Biochemist: The target is the ribonuclease VapC from Verrucomicrobiota: MVLIDTSAWIEFFRRDGDPAVKLAMQALIEALEATLCGPVEMEFLGGALPHERRRIQSRFDILPYLSNDQKIWRQAATHYATLRSQGITVPWNDVLVATLALHHNYRTYAVDRHFEIMATHLGLRLYTPGYNGAFEPES

The starting design is a 70-residue minibinder: RVEEFRAYHAQGNPREQQTVAYVFANYLIDNDDEIDGTEYTDDQVDELASVLGVSRAYAERQFRRVVADR

Computed backbone of the complex, before any changes:
């Protein structure tokens, strides 16, 4: 399973989005490996234009969903504090996404530099698409 | 962008080719300012078939799938 960050959803829906990201996203969805979480849904759906929201919701409704509880929020606070102690500031919503992926031992697919930083400093595993965007199972 | 889809299709196995064709059909619908997302044109079907080197019937099936999923 791969937790999809907002940055990859943006490229997937954007008219002039990167074909490599569109293909990778479609491959993850077709393989039943794409997962959604609350922070990503709030950021992407909340930022969408009103006339696009129903189309986006329809795509999201079919995805497996990772929910937050108080334990996840507390783990996220620990990760956030760790990063800040090293002089690193990552948006708190990106830290929540990374925390959910770490908790569930999922890889994260993102096109946002913050996730490379969290991979280095928190041990977050990143998803790398295969040849032509093909789904890459965990080795 | 169009040349990237052609290259991905040419390099792919049959499953990957089907994914590329679906994504390219979706791209063509999204980038046509004259239609809404619930329809497609004959010119788009012809373009997909020409660019990917597939039959028109196969190309139109991809557009039908994209519209059905919306």
């Amino acid at each position: 399973m791969v937790l999809i960050d907002t940055s990859a959803w943006i490229e997937f829906f954007r008219r002039d989005g990167d074909p490599a990201v569109k293909l990778a996203m479609q491959a993850l969805i077709e393989a039943l490996e794409a997962t959604l979480c609350g922070p990503v849904e709030m950021e992407f759906l909340g930022g969408a234009l009103p006339h696009e929201r129903r189309r986006i919701q329809s795509r999201f409704d079919i995805l497996p969903y990772l929910s937050n509880d108080q334990k996840i929020w507390r783990q996220a606070a620990t990760h956030y504090a760790t990063l800040r102690s090293q002089g690193i500031t990552v948006p708190w919503n990106d830290v929540l996404v990374a925390t959910l992926a770490l908790h569930h031992n999922y890889r994260t697919y993102a096109v946002d530099r913050h996730f490379e930083i969290m991979a280095t400093h928190l041990g977050l595993r990143l998803y790398t698409p295969g040849y032509n965007g093909a789904f890459e199972p965990e080795s | 962008r169009v040349e990237e889809f052609r290259a991905y299709h040419a390099q792919g196995n049959p499953r990957e080719q089907q994914t590329v064709a679906y994504v390219f059909a979706n791209y063509l619908i999204d980038n046509d300012d004259e239609i809404d997302g619930t329809e497609y044109t004959d010119d788009q079907v012809d373009e997909l078939a020409s660019v990917l080197g597939v039959s028109r019937a196969y190309a139109e099936r991809q557009f039908r799938r994209v519209v059905a999923d919306r």

How does it sit?

Structural biologist: Every structure and binding effect we discuss is computed, not measured. The binder's first helix lies against target Pro19, Ala20 and Leu23 and reaches the target loop carrying Tyr131 and Asn132. Its second helix runs along target Lys22, Leu23, Gln26 and Glu30. Binder Arg1 and Asp33 form salt bridges with target Asp16 and Arg15, respectively.

Biochemist: Each candidate mutates the incumbent, the best binder so far. What does p.Phe5Tyr/p.Asn26Asp do?

Structural biologist: Phe5 rests on target Pro19, and Asn26 grazes target Arg59. The pair is predicted to boost binding and becomes the incumbent. Tyr5 keeps the proline contact, while Asp26 brushes target Arg55. A negative charge may suit those arginines, but the contacts hardly explain the gain.

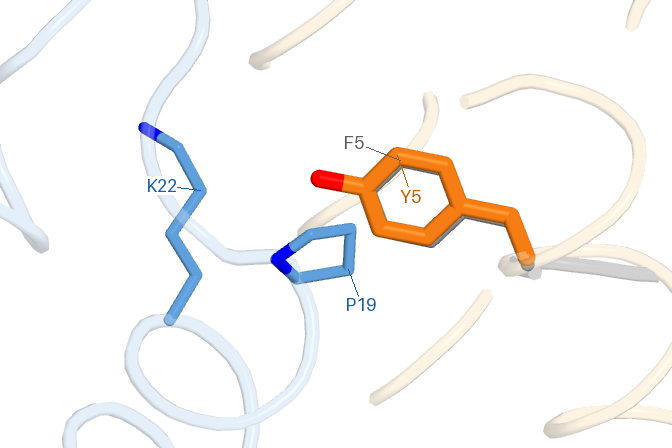
p.Phe5Tyr near target Pro19 and Lys22, with the old side chain gray, the new one orange and target residues blue. Only one of the repeated predictions is pictured each time, with dashes for its possible hydrogen bonds; the description keeps to bonds found in a majority of the models.

Biochemist: And p.Tyr8Leu/p.Gln11Asn/p.Glu16Asp?

Structural biologist: Tyr8 touches target Ala20, Leu23 and Asn132, Gln11 meets target Tyr131 and Asn132, and Glu16 touches target Ala134. This candidate is far inferior by the score. Leu8 contacts only target Pro19 and Leu23, Asn11 keeps just a backbone hydrogen bond to target Asn132, and Asp16 skims that loop. The shorter side chains probably reach it poorly.

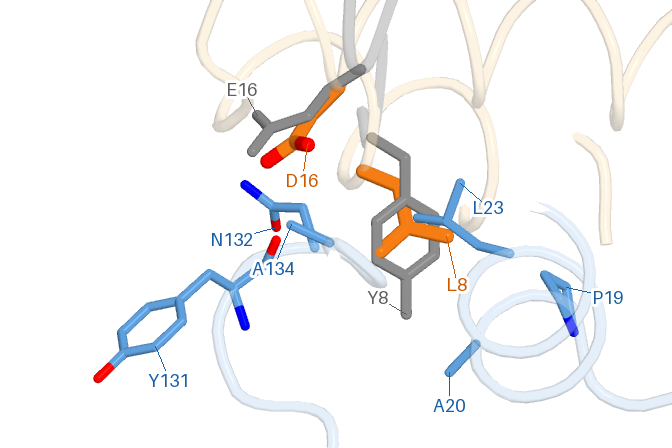
p.Tyr8Leu/p.Glu16Asp beside target Leu23, Asn132 and Ala134.

Biochemist: What about p.Thr19Arg/p.Asn31Gln?

Structural biologist: Thr19 touches target Gln26 and hydrogen-bonds to target Glu30; Asn31 bonds to the backbone of target Arg15. These mutations are predicted to boost binding, and both carry forward. Arg19 stretches along target Gln26 and Ala27 into a salt bridge with Glu30, while Gln31 adds a backbone hydrogen bond to target Arg15. The charge pairing plausibly helps, though either mutation could contribute.

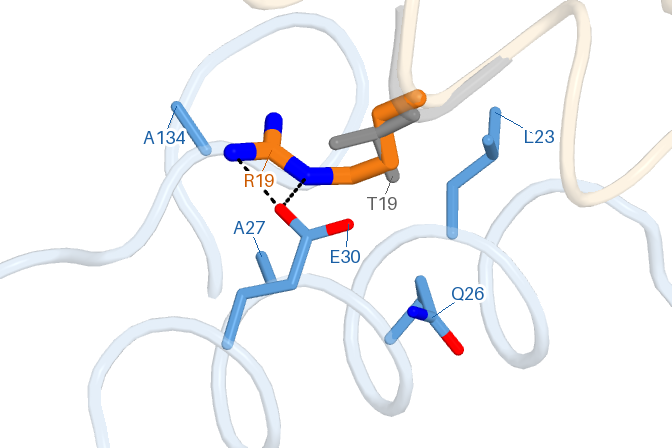
p.Thr19Arg with target Gln26, Ala27 and Glu30.

Biochemist: How does p.Glu4Gln/p.Val23Ile fare?

Structural biologist: Glu4 touches target Pro19 near the like-charged Asp18, and Val23 nestles against target Lys22, Leu23 and Gln26. By the score it is inferior. Both replacements keep those packing partners, and binder Tyr22 gains a hydrogen bond to target Arg59, but binder Arg1 loses its salt bridge. Perhaps the larger isoleucine nudges the binder, outweighing the relieved repulsion.

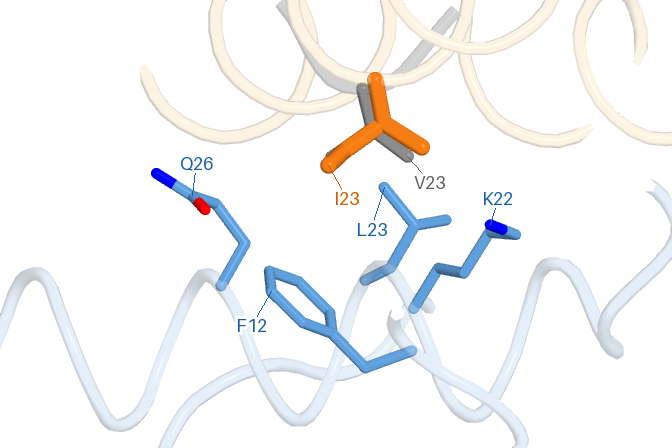
p.Val23Ile among target Phe12, Lys22, Leu23 and Gln26.

Biochemist: Where does p.Tyr8Asn/p.Glu16Gly lead?

Structural biologist: Tyr8 spans target Pro19, Ala20, Leu23 and Asn132, while Glu16 only skims the target's Asn132 loop. The pair is predicted to diminish binding greatly, and no reliable placement emerges. Asparagine may cover too little surface, and glycine may loosen the second helix.

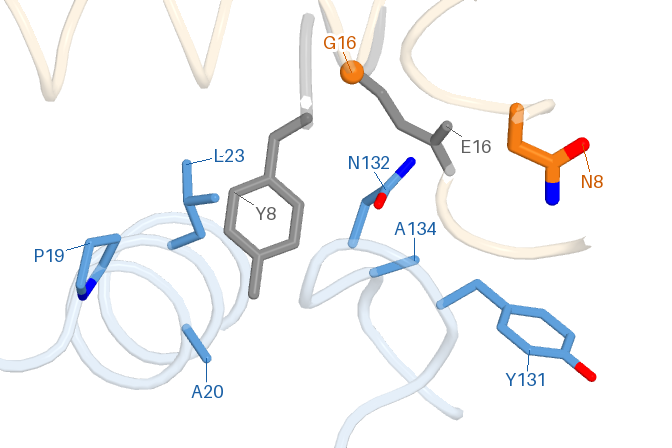
p.Tyr8Asn/p.Glu16Gly overlaid on the earlier pose, near target Leu23 and Asn132.

Biochemist: Take p.Arg19Asn/p.Val23His.

Structural biologist: Arg19 pairs with target Glu30, and Val23 sits against target Lys22, Leu23 and Gln26. The candidate is far inferior by the score, with an uncertain pose. Asparagine cannot form a salt bridge, and histidine may be too bulky and polar for valine's place.

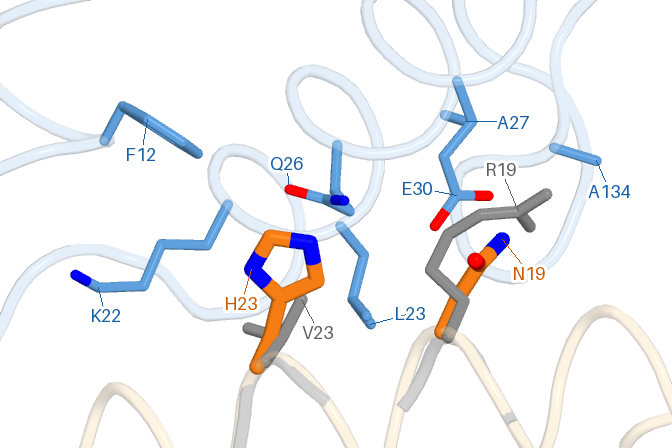
p.Arg19Asn/p.Val23His superimposed on the earlier pose, by target Leu23, Gln26 and Glu30.

Biochemist: What happens with p.Arg19Tyr/p.Arg70Lys?

Structural biologist: Arg19 lies along target Gln26, Ala27 and Glu30, and the terminal Arg70 touches the like-charged target Arg55. A large drop in the score makes this inferior, and its position is unresolved. Since lysine preserves the terminal charge, I suspect the rigid, neutral ring at 19.

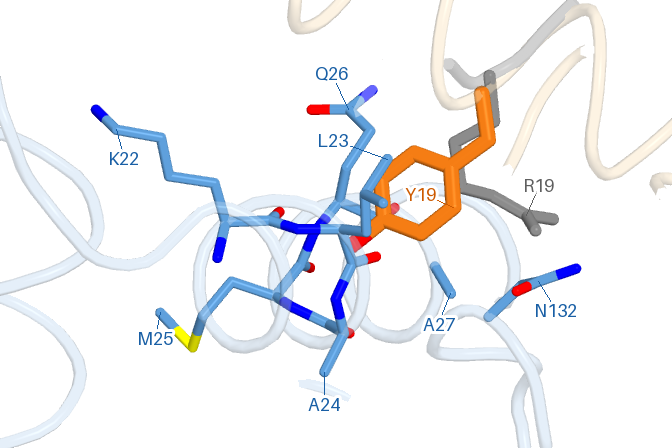
p.Arg19Tyr placed on the earlier pose, beside target Leu23, Gln26 and Ala27.

Biochemist: And p.Arg1Lys/p.Gln31Arg?

Structural biologist: Arg1 bonds to the backbone of target Asp16 and Gly17 and pairs with Asp16's charge; Gln31 hydrogen-bonds to target Arg15. Predicted binding is essentially unchanged, so the incumbent stays. Lys1 merely touches target Asp16 and Pro19, Arg31 grazes target Arg15, and binder Asp33 loses its salt bridge. Those polar links may be exposed enough to contribute little.

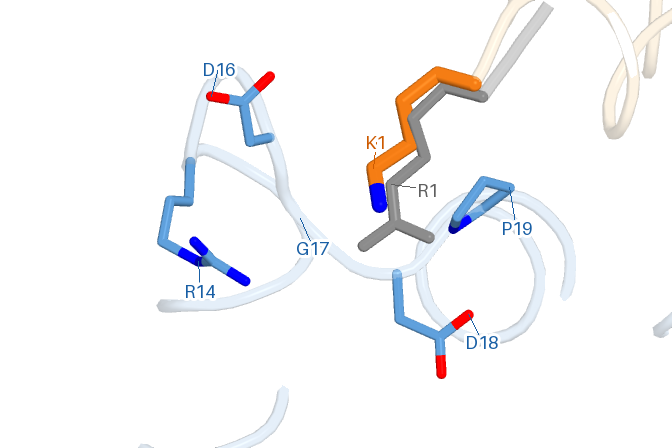
p.Arg1Lys near target Asp16, Gly17 and Pro19.

Biochemist: What do you make of p.Tyr8His/p.Glu16Gln/p.Arg65Lys?

Structural biologist: Tyr8 covers target Pro19, Ala20, Leu23 and Asn132, Glu16 brushes the Asn132 loop, and Arg65, on the fourth helix, has no lasting target contact. The trio is superior by the score and becomes the incumbent. His8 keeps target Leu23 and hydrogen-bonds to Asn132. Gln16 bonds to target Asn132 and the Tyr131 backbone, binder Gln11 engages that loop more closely, and Lys65 stays clear. This network likely explains the gain, since glutamine, unlike glutamate, can donate hydrogen bonds.

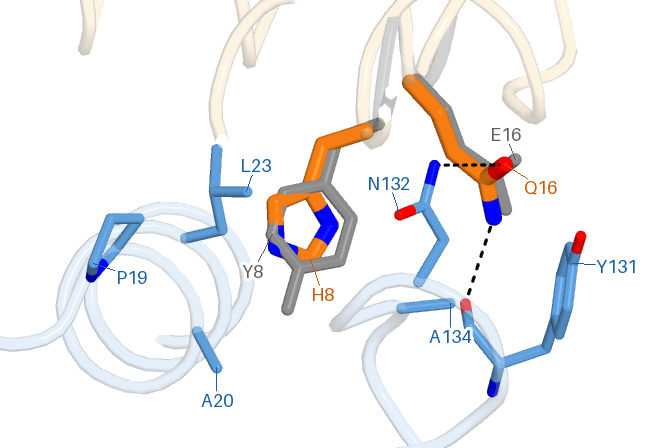
p.Tyr8His/p.Glu16Gln with target Leu23, Tyr131 and Asn132.

Biochemist: How about p.Arg1Glu/p.Asp26Trp?

Structural biologist: Arg1 pairs with target Asp16, and Asp26 lightly touches target Arg55. Together the mutations are predicted to diminish binding. Glu1 now faces Asp16's like charge, Trp26 leans on target Arg59, and binder Gln31 loses its bond to the target Arg15 backbone. Repulsion at position 1 is a plausible cost.

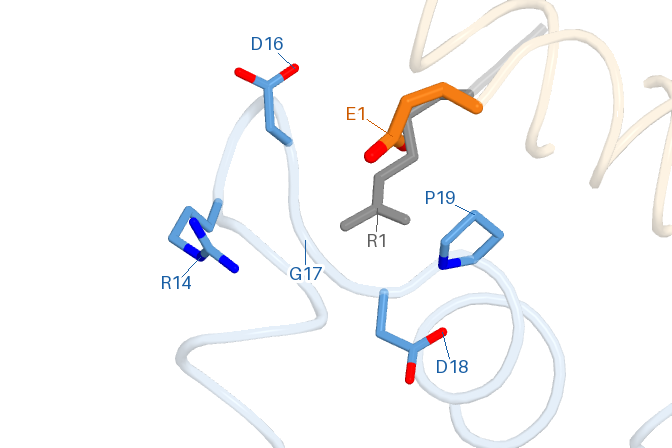
p.Arg1Glu beside target Arg14, Asp16 and Asp18.

Biochemist: What does p.His8Tyr/p.Gln11Asn give?

Structural biologist: His8 and Gln11 both hydrogen-bond to target Asn132, and Gln11 also lies against target Tyr131. The result is inferior by the score. Tyr8 regains target Pro19 and Ala20, but Asn11 retains only a backbone bond to Tyr131, and the side chains at binder positions 8, 11 and 16 all lose their bonds to Asn132. Broader packing apparently cannot replace that network.

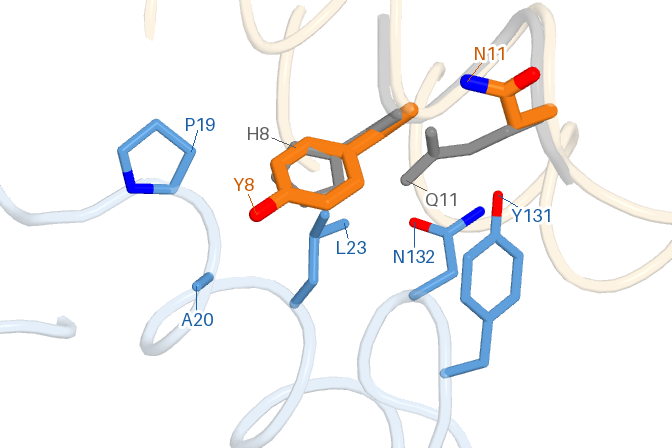
p.His8Tyr/p.Gln11Asn near target Pro19, Tyr131 and Asn132.

Biochemist: Consider p.Gln11Met/p.Val20Thr/p.Tyr27Arg.

Structural biologist: Gln11 grips target Tyr131 and Asn132, Val20 touches target Leu23, and Tyr27 grazes target Arg15 and Asp16. These are predicted to diminish binding sharply. Met11 has no stable contact, Thr20 and Arg27 only brush target Leu32 and Glu30, and binder Arg1 and Gln16 lose bonds. The binder seems displaced, perhaps through losing both an amide and a nonpolar contact.

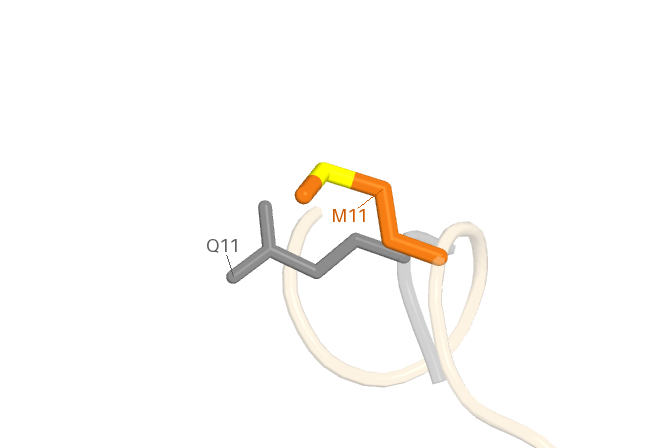
p.Gln11Met, with the old binder laid onto the new pose and no target residue near enough to draw.

Biochemist: And p.Gln16Thr/p.Arg19Gly?

Structural biologist: Gln16 bonds to target Tyr131 and Asn132, while Arg19 crosses target Leu23, Gln26 and Ala27 to reach Glu30. The score rates this far inferior, and no trustworthy pose results. Threonine is probably too short for the loop, and glycine removes both packing and charge.

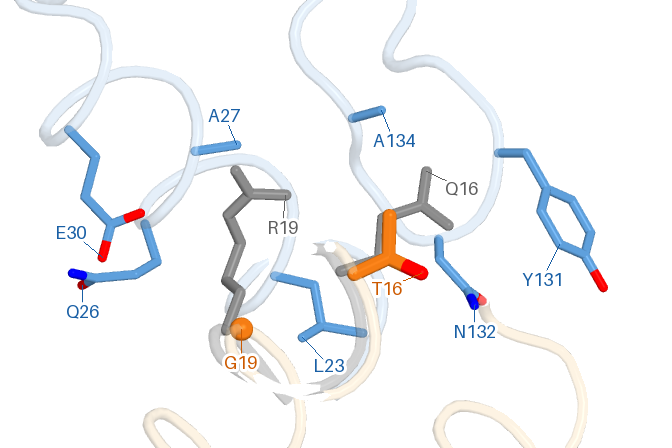
p.Gln16Thr/p.Arg19Gly with target Gln26, Glu30, Tyr131 and Asn132.

Biochemist: What comes of p.His8Leu/p.Gln31Trp?

Structural biologist: His8 links target Leu23 and Asn132, and Gln31 bonds to target Arg15. The pair is predicted to diminish binding severely. Leu8 keeps Leu23 and a backbone bond to Asn132, but binder Gln11 and Gln16 lose contacts with that loop. Trp31 touches target Asp16. Binder Tyr22 and Asp30 gain bonds to target Arg59 and Arg55, yet these apparently cannot offset the weakened network.

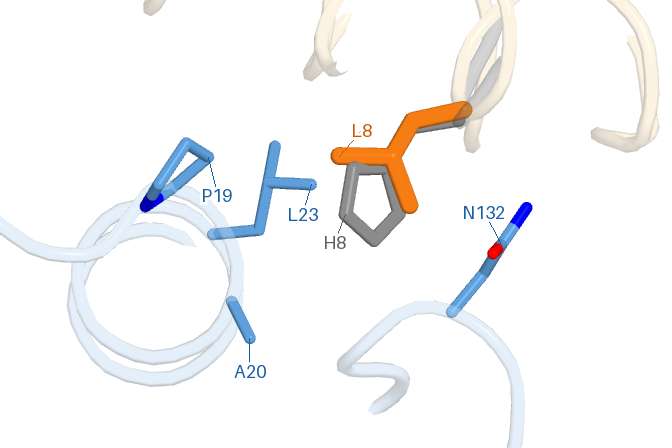
p.His8Leu between target Leu23 and Asn132.

Biochemist: How does p.Arg1Glu/p.Tyr22Gly/p.Val23Ile compare?

Structural biologist: Arg1 pairs with target Asp16, Tyr22 rests on target Gln26, and Val23 meets target Lys22, Leu23 and Gln26. It is far inferior by the score and cannot be placed reliably. The other two mutations appeared in milder setbacks, so Gly22 is suspect, although the costs may simply accumulate.

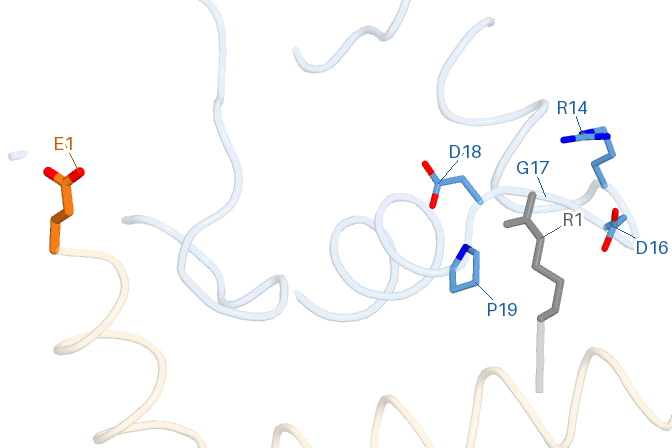
p.Arg1Glu overlaid on the earlier pose, near target Asp16 and Asp18.

Biochemist: What about p.Arg15Thr/p.Tyr22Ser?

Structural biologist: Binder Arg15 forms a salt bridge with target Glu30, and Tyr22 covers target Gln26. This is predicted to diminish binding greatly, leaving the pose in doubt. Losing the charge, the ring or both could be responsible.

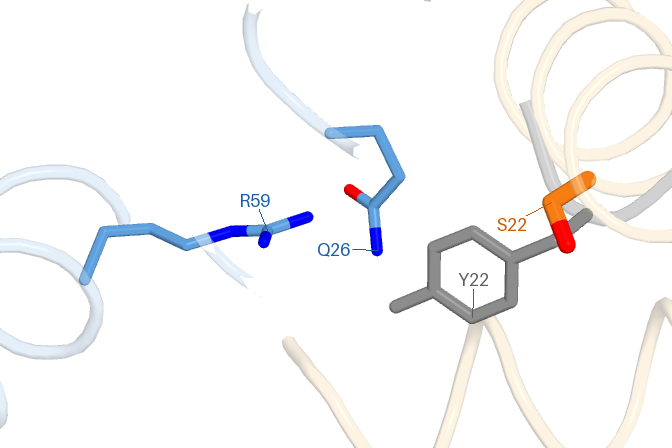
p.Tyr22Ser superimposed on the earlier pose, with target Gln26 and Arg59.

Biochemist: And p.Gln16Tyr/p.Val20Tyr/p.Arg70Leu?

Structural biologist: Gln16 bonds to the target's Asn132 loop, Val20 touches target Leu23, and Arg70 sits near target Arg55. By the score the candidate is far inferior, with no dependable placement. The tyrosines may crowd the interface, overwhelming any benefit from removing the terminal repulsion.

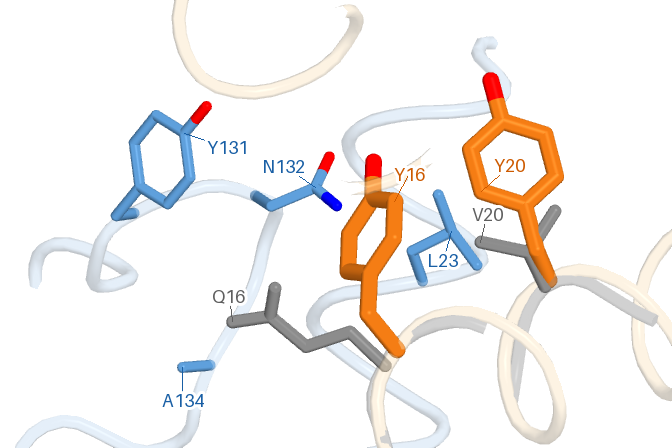
p.Gln16Tyr/p.Val20Tyr placed on the earlier pose, by target Leu23, Tyr131 and Asn132.

Biochemist: What does p.Gln16Leu/p.Tyr22His do?

Structural biologist: Gln16 hydrogen-bonds to target Tyr131 and Asn132, and Tyr22 lies on target Gln26. The mutations are predicted to diminish binding markedly, and the pose is uncertain. Leucine's side chain cannot make those bonds, and histidine may cover Gln26 less well.

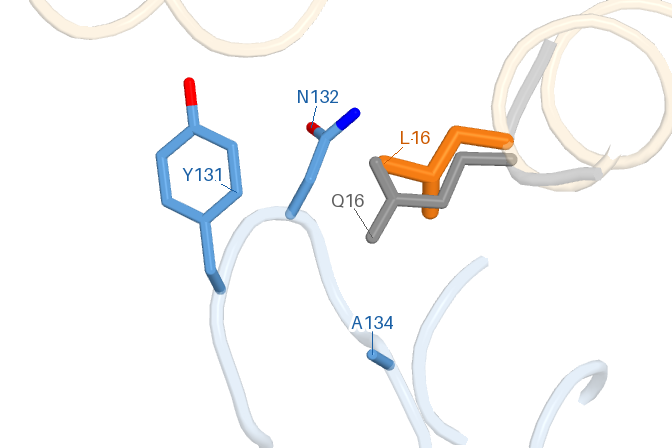
p.Gln16Leu overlaid on the earlier pose, beside target Tyr131, Asn132 and Ala134.

Biochemist: Which design is best overall?

Structural biologist: The incumbent carrying p.Phe5Tyr/p.Tyr8His/p.Glu16Gln/p.Thr19Arg/p.Asn26Asp/p.Asn31Gln/p.Arg65Lys is far superior to the start by the score, with a confidently predicted interface.

Its sequence is: RVEEYRAHHAQGNPRQQQRVAYVFADYLIDQDDEIDGTEYTDDQVDELASVLGVSRAYAERQFRKVVADR

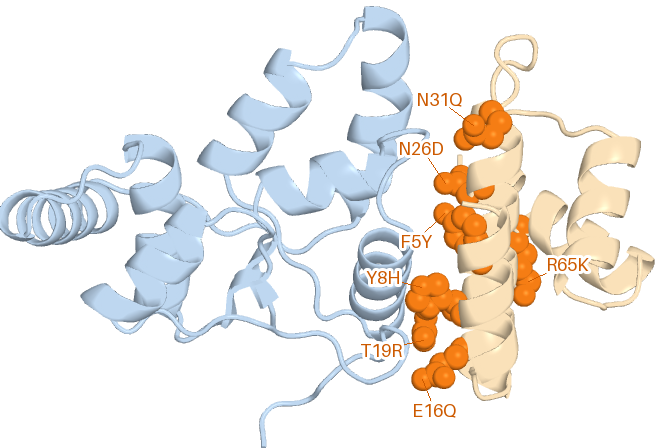
The final complex, with the target pale blue, the binder pale orange and side chains differing from the start as orange spheres.

Biochemist: So what does this target want from a binder?

Structural biologist: Mutations always came in groups, so individual roles are inferred. The predictions favor hydrogen-bonding side chains with enough reach for target Tyr131 and Asn132: histidine at binder position 8 and glutamines at 11 and 16. They favor arginines at binder 15 and 19 facing target Glu30, compact valines at 20 and 23 against target Leu23, and aromatic rings at 5 and 22 over target Pro19 and Gln26. Binder position 1 seems to suit either arginine or lysine near target Asp16, while the bonds to target Arg15 look more negotiable.

They argue against shortened or purely nonpolar side chains at the Asn132 loop, extra bulk in place of the valines, glycine in the second helix, replacing Arg19 or Tyr22, and a negative charge at position 1.